Q: The target is a cell wall hydrolase from a Rhodospirillaceae bacterium: MSVTSLIAGTLMLATSAEATLISNPDIFCLSHAIYWETRGVEAQGASMVGEVVLNRVEHEEFPNTVCDVVNQPWQFAASSAMGAPIIEPQAFDDSVRVAIDTYLSGDPDNDALFFINSSVGMPNWARTLQVVGRYGDHVFLTFRDQ

The starting minibinder is: MSFFEKRMAKLTPEERAHELRLLLEQFEIYANSPEYSEESREFWRRIAEKVRKMLEEVEKEMQ

Predicted complex (target, then binder):
């Protein structure tokens, strides 16, 4: 018969978690946000990126769906990278696991709404925010209390 | 409450059970997939068990 069976088997392994994500748009978009920002590296920092997305969905100043938050222009790397090929399938699988854990079991007790890469200086837009923590390569921030 | 729990609270018990059954079916497939590492299968078993417990609670509400 054909070599197609071997290739199809490999592709199914690479996309089995993606098939679940496609049928659940929240998990799909959350996984991509985590992947493109962190590659799933530093599980605590990756989880906190996911928490920022979910906290935004619950906040009136932001869109009220996961995918609309992730696709906001200039907010997440995923907004311009969505649809690009996943070159690092293991890093994507790591990001899926972090996304599912965050989505199902995350504790929204943090109130982070923003993050910046810790290797850059504090941008002007972030100077009015309150730092809530540093995890992985990112500094996490929220609105100041009144 | 997790984000998922808040979302599920907006649904009827019947809708919650339907969504949980779909997730559970998929996660159990992954938990038993010979193509995954044992570490990955352990992760999917833990997630499937969490969803199974949620489904059991919803099914009690429907009785």
């Amino acid at each position: 018969m054909s070599v197609t069976s071997l290739i199809a088997g490999t592709l199914m392994l690479a996309t089995s978690a993606e098939a679940t994500l496609i049928s659940n748009p929240d998990i799909f978009c959350l996984s991509h946000a985590i992947y493109w920002e962190t590659r799933g590296v530093e599980a605590q920092g990756a989880s906190m990126v996911g928490e920022v997305v979910l906290n935004r969905v619950e906040h009136e100043e932001f869109p009220n769906t996961v995918c609309d938050v992730v696709n906001q222009p200039w907010q997440f790397a995923a907004s311009s990278a969505m649809g690009a090929p996943i070159i690092e399938p293991q890093a994507f699988d790591d990001s899926v696991r972090v996304a599912i854990d965050t989505y199902l079991s995350g504790d929204p007790d943090n109130d982070a709404l923003f993050f910046i890469n810790s290797s850059v200086g504090m941008p002007n837009w972030a100077r009015t925010l309150q730092v809530v923590g540093r995890y992985g390569d990112h500094v996490f921030l929220t609105f100041r209390d009144q | 409450m997790s984000f998922f729990e808040k979302r599920m609270a907006k649904l009827t018990p019947e809708e919650r059970a339907h969504e949980l059954r779909l997730l559970l079916e998929q996660f159990e497939i992954y938990a038993n997939s010979p193509e995954y590492s044992e570490e990955s299968r352990e992760f999917w078993r833990r997630i499937a068990e969490k969803v199974r417990k949620m489904l059991e609670e919803v099914e009690k509400e429907m009785q």

Where do they meet?

A: On a mostly helical target surface, where L54, V57, I100, Y103 and L104 lie among charged D26, E58, D93, R97 and D101, with S16 to N24 also contributing. All structures and binding effects here are computed estimates that would need experimental confirmation. Each candidate modifies the reference, the best design so far, and only improvements carry forward.

Q: The binder's F4, in helix 1, contacts target Y103 and L104; Y30, in helix 2, meets target A17; loop residue E35 grazes target L13. Do F4K, Y30N and E35Y weaken or strengthen the predicted grip?

A: They weaken it greatly. No reliable pose emerges. Losing two aromatic contacts may be responsible, but the swaps aren't separated.

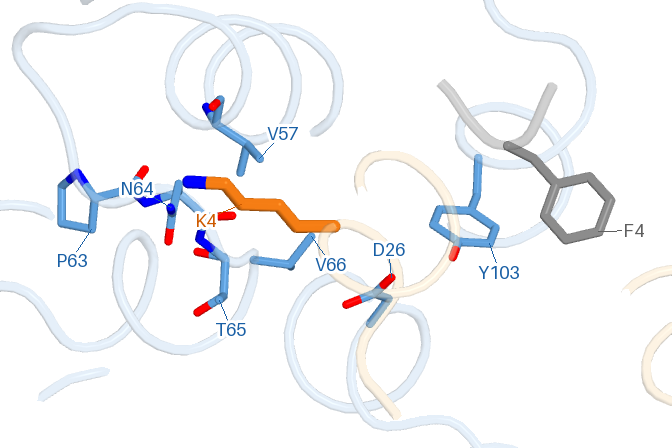
F4K on the earlier pose near target V57 and Y103, with the old side chain gray, the new orange and target residues blue. These views use one predicted model apiece and draw its polar contacts as dashes; only those that persist from model to model count as bonds in the text.

Q: K6 in helix 1 grazes target E58, and loop residue Y36 hydrogen-bonds to target S16. Is predicted binding better after K6R and Y36N?

A: Better, yes, making this the reference. The binder shifts: R6 forms a salt bridge with E58, N36 has no lasting contact, and binder F43 reaches target D101. Either swap could be responsible.

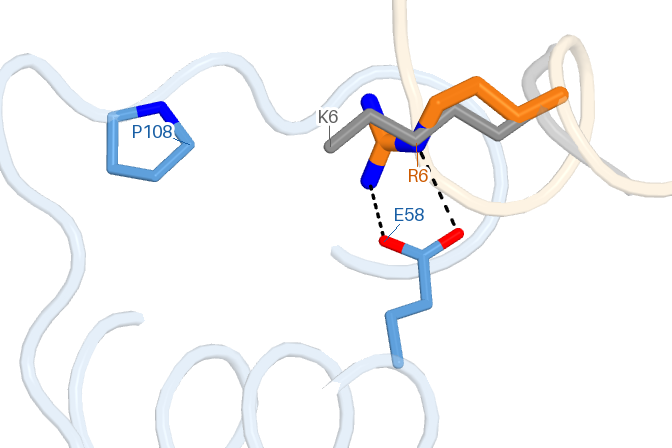
K6R beside target E58.

Q: F43 in helix 3 rests against target R97, I100 and D101. Is F43M expected to bind worse?

A: Yes, worse. In a shifted pose, methionine meets target D93 and R97 but leaves I100 and D101. A broad ring probably covers this patch better.

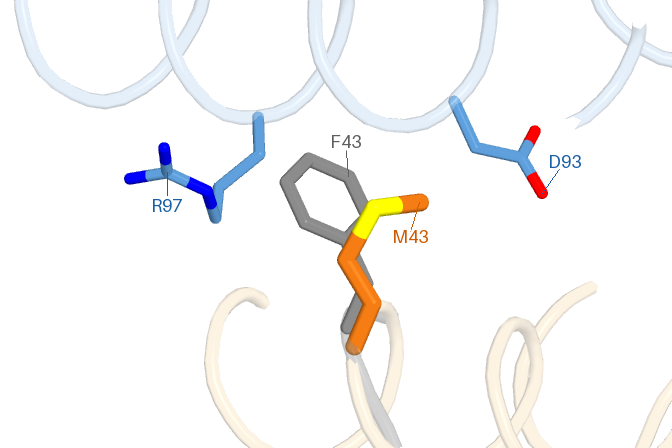
F43M near target D93 and R97, with the old binder laid onto the new pose.

Q: F3 in helix 1 nestles among target L54, V57, E58 and Y103. What does F3S do to the modelled grip?

A: Weakens it sharply. The binder moves, and serine keeps only L54, adding a backbone hydrogen bond to target G106. Binder S2 and F4 lose their hydrogen bonds, suggesting the ring anchors this whole end.

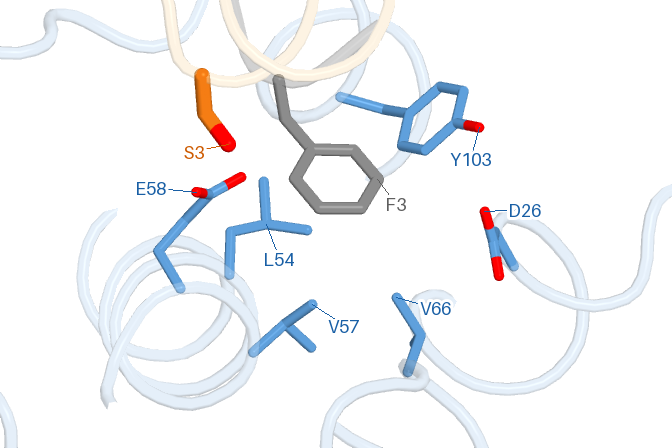
F3S among target L54, V57, E58 and Y103.

Q: K50 in helix 3 touches target S105. Does K50H improve predicted binding?

A: No, it's worse. Histidine contacts target L104 and hydrogen-bonds to its backbone, while binder E39 pairs with target R97. But the pose shifts and F43 loses target D101, which may outweigh those gains.

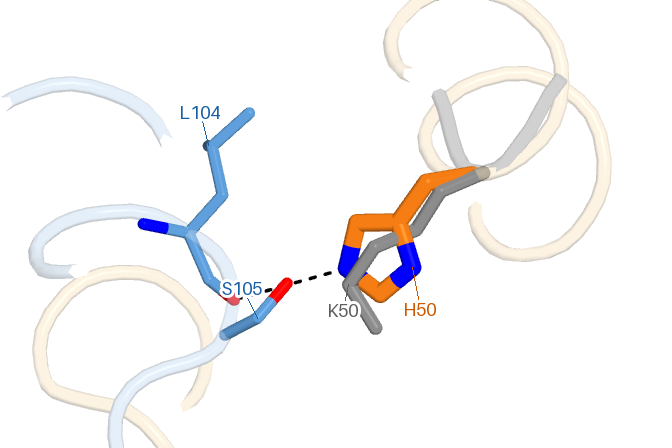
K50H beside target L104 and S105.

Q: L23 in helix 2 only brushes target N24 and I27. Is L23N expected to bind worse?

A: Yes, worse. Asparagine makes no stable contact, and the binder shifts. Leucine favors helices more than asparagine does, so it may be supporting the binder's shape.

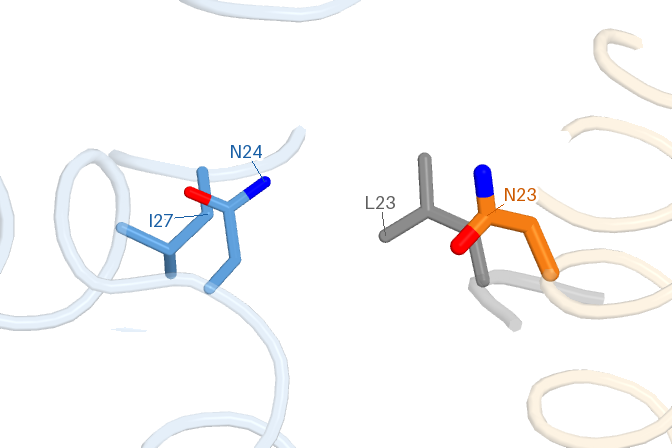
L23N near target N24 and I27.

Q: In helix 3, F43 covers target R97, I100 and D101, and R46 salt-bridges to D101. Do F43H and R46Y loosen or tighten the predicted grip?

A: They loosen it greatly. Histidine retains only R97, and tyrosine finds no steady partner. Lost packing and lost charge pairing could both contribute.

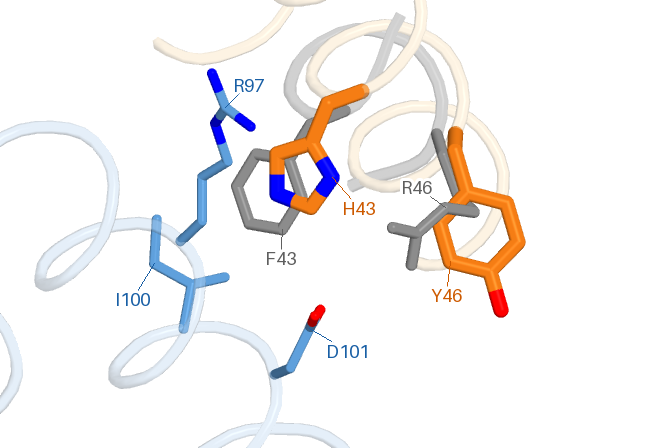
F43H and R46Y near target R97, I100 and D101.

Q: In helix 2, E25 has no lasting contact and F27 lies against target I100 and L104; E35 grazes target A14. Is computed binding better with E25L, F27M and E35V?

A: No, worse. The pose shifts, M27 keeps only I100, and binder I47 loses that same residue. L25 stays free and V35 skims target A17. Thinner hydrophobic packing is a plausible cause.

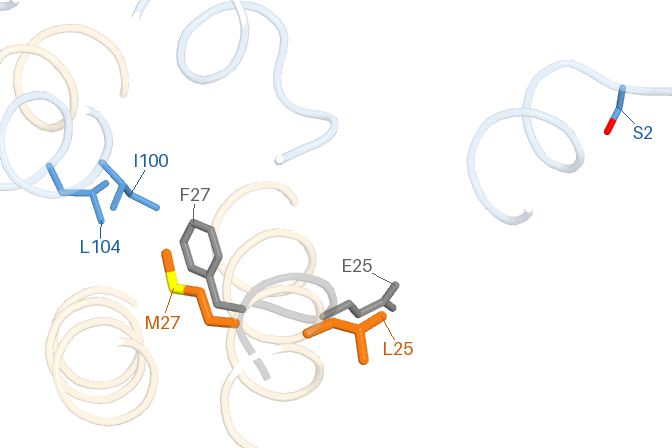
F27M and E25L, with target I100 and L104.

Q: Is F27R alone, replacing that ring on target I100 and L104, predicted to bind worse?

A: Yes, far worse, with no dependable pose. A charged side chain probably suits these nonpolar residues poorly.

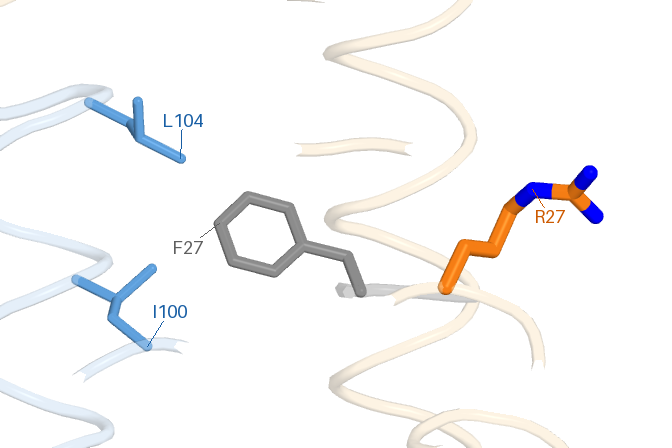
F27R beside target I100 and L104.

Q: Q26 in helix 2 lightly touches target A19 and T20. Does Q26V weaken or strengthen the modelled grip?

A: Neither; it's essentially unchanged. Valine sits more snugly against both, but F43 loses target D101, perhaps offsetting that.

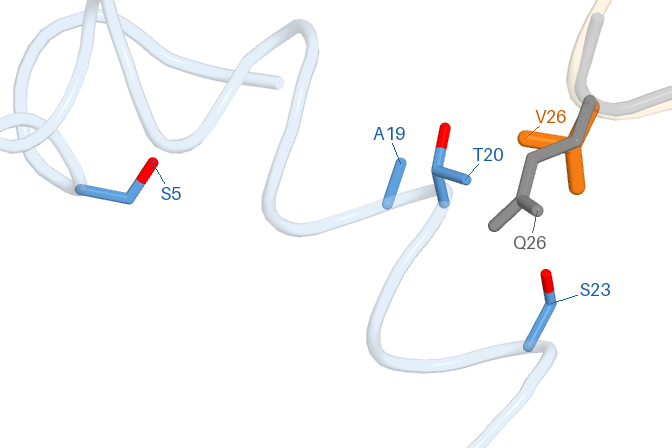
Q26V near target A19 and T20.

Q: F4 contacts target Y103 and L104, with a backbone hydrogen bond to Y103. Is predicted binding better after F4Y?

A: Not better; about the same. Those contacts survive a shift in pose, so the ring apparently tolerates an added hydroxyl.

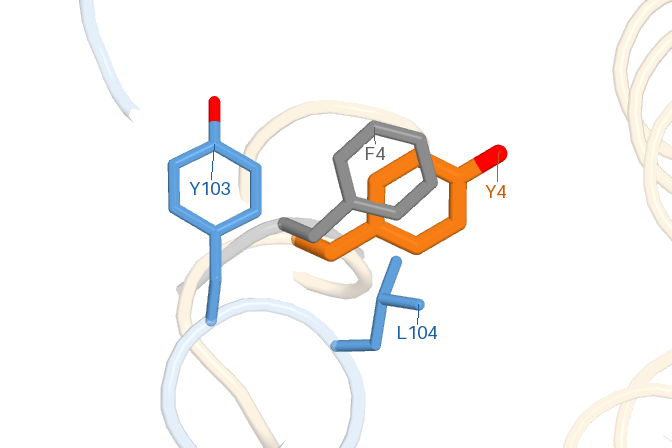
F4Y beside target Y103 and L104.

Q: R6 salt-bridges to target E58. Is reverting it with R6K expected to bind worse?

A: No, about equally, so R6 stays. The bridge disappears, while binder L23 and K50 gain interactions with target N24 and S105. This suggests the bridge is dispensable and the earlier gain owes more to Y36N.

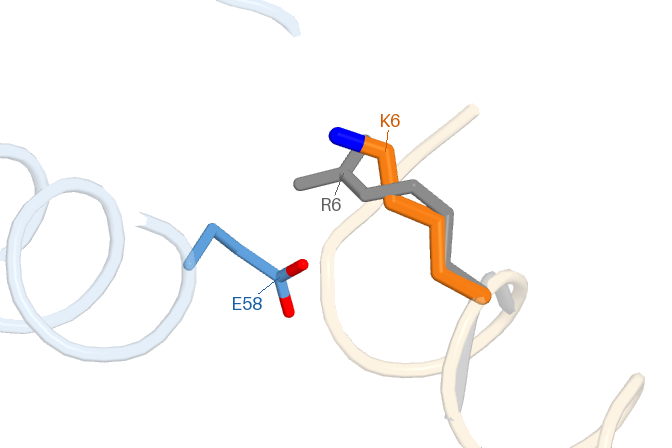
R6K beside target E58.

Q: W44 in helix 3 lies on target R97 and I100, F27 on target I100 and L104, and R6 on target E58. How do R6K, F27Y and W44L affect the predicted grip?

A: They weaken it greatly. K6 keeps the salt bridge, but Y27 only skims the target and L44 loses steady contact. New polar contacts elsewhere apparently can't replace that packing, though the effects at 27 and 44 aren't separated.

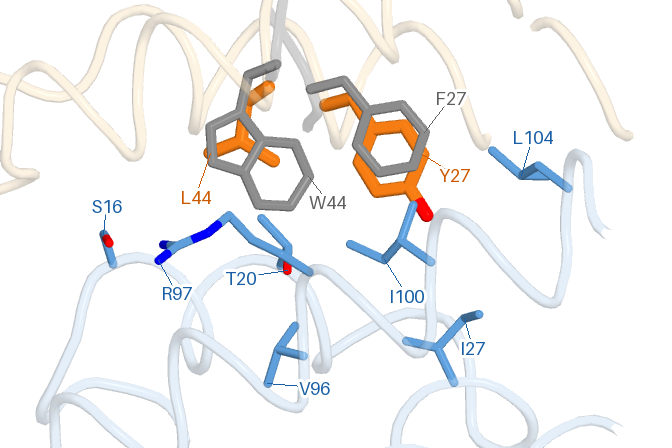
W44L and F27Y near target R97, I100 and L104.

Q: Is modelled binding better with F3M, replacing the ring among target L54, V57, E58 and Y103?

A: No, far worse, with no trustworthy pose. Taken with serine, this suggests the site needs phenylalanine's shape as well as its hydrophobicity.

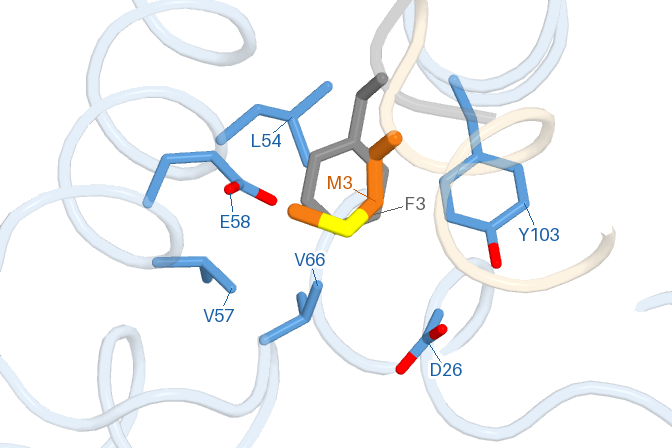
F3M among target L54, V57, E58 and Y103.

Q: F4 meets target Y103 and L104, E35 brushes target A14, and F43 spans target R97, I100 and D101. Is a candidate with F4Y, E35W and F43L predicted to bind worse?

A: Yes, far worse, and its placement is uncertain. F4Y is tolerated alone, so suspicion falls on E35W, F43L or the combination.

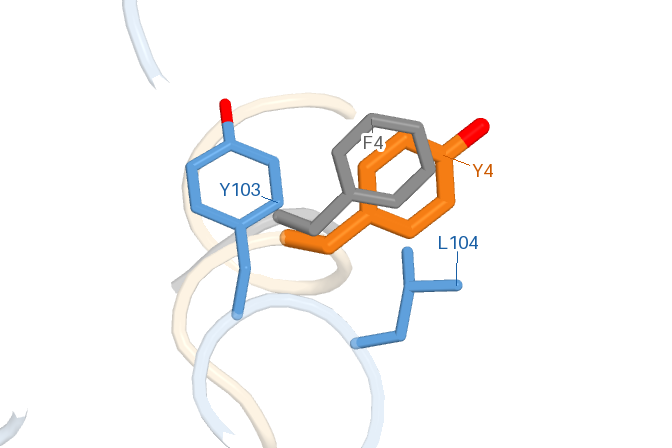
F4Y near target Y103 and L104.

Q: F4 and E35 start from those same contacts, and L23 grazes target N24 and I27. Do F4R, L23Y and E35V weaken or strengthen the computed grip?

A: They weaken it severely, leaving no reliable pose. Both candidates with a positive charge at position 4 fare badly, hinting that it prefers a ring, but both carry other swaps.

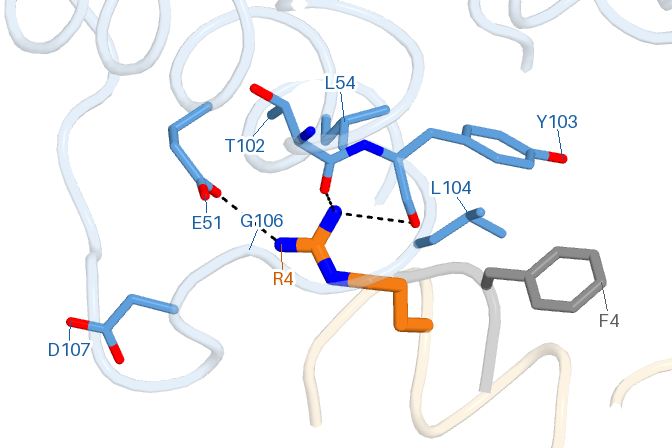
F4R near target L54, Y103 and L104.

Q: W44 rests on target R97 and I100. Is predicted binding better after W44Y?

A: Better, yes, and this becomes the reference. Tyrosine keeps I100 as the pose shifts. Binder Y30 hydrogen-bonds to the backbone of target L21, and I47 reaches target L104. The smaller ring may let the helices settle more favorably.

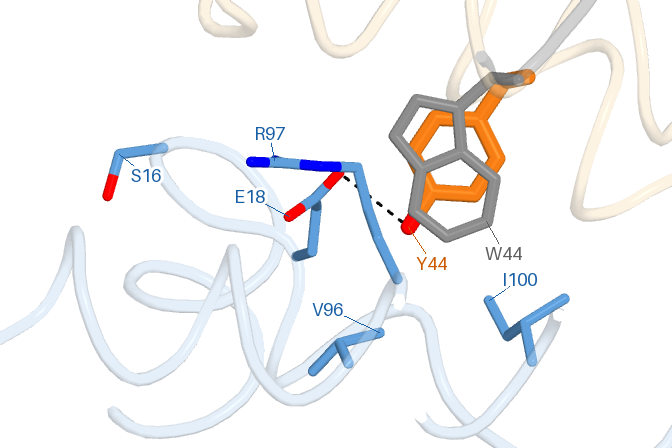
W44Y near target V96, R97 and I100.

Q: E39 in helix 3 just reaches target R97. Is E39L expected to bind worse?

A: No, about equally. Leucine leans against R97, while binder M1 loses a backbone hydrogen bond to target D107, possibly an even trade.

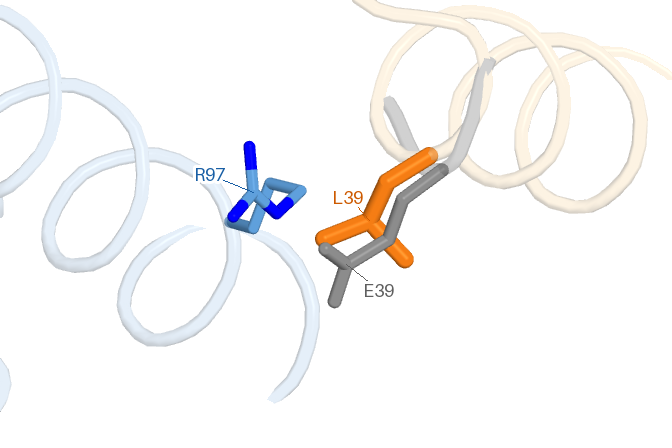
E39L beside target R97.

Q: E25 has no steady partner, Q26 skims target L21 through N24, and I47 in helix 3 contacts target I100 and L104. Do E25A, Q26L and I47F weaken or strengthen the predicted grip?

A: They strengthen it, giving a new reference. A25 grazes target T20, L26 fits against target T20, L21 and N24, and F47 adds target D101. The backbones of binder L22 and L23 hydrogen-bond to N24, though Y30 loses its bond to L21. Broader packing probably helps, but no single swap can take the credit.

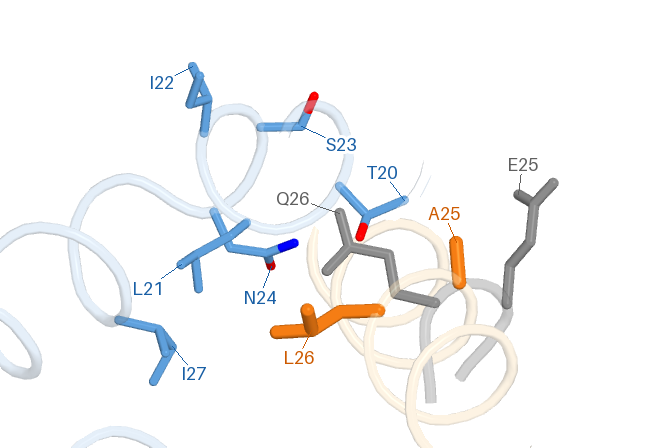
Q26L and E25A near target T20, L21 and N24.

Q: Which design is best overall?

A: That one, carrying K6R, E25A, Q26L, Y36N, W44Y and I47F. It is predicted to bind far better than the start, with a confidently modelled interface: MSFFERRMAKLTPEERAHELRLLLALFEIYANSPENSEESREFYRRFAEKVRKMLEEVEKEMQ

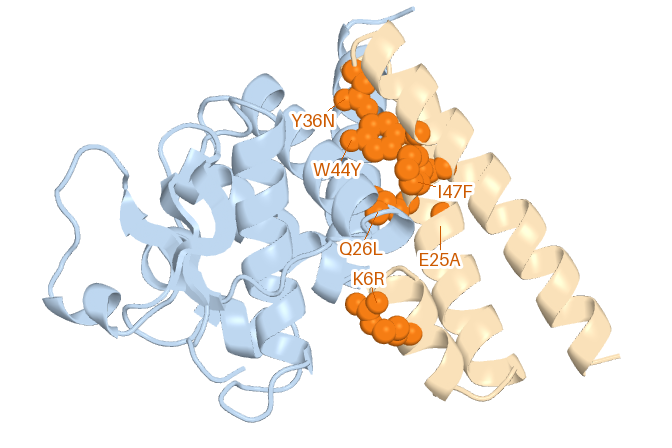
The final complex, with the target pale blue, the binder pale orange and changed side chains as orange spheres.

Q: What does this target want from a binder?

A: The predictions favor aromatic packing in two areas. In helix 1, they favor phenylalanine at 3 against target L54, V57 and Y103, and phenylalanine or tyrosine at 4. Around target I100 and L104, they favor phenylalanine at 27 and 43, and tyrosine over tryptophan at 44.

Binder A25, L26 and F47 are favored as a set, and L23, N36 and K50 are worth keeping. Position 6 accepts lysine or arginine. The swaps to avoid replace the rings at 3, 27 or 43 with flexible, polar or charged side chains; extra hydrogen bonds or salt bridges elsewhere don't appear to compensate.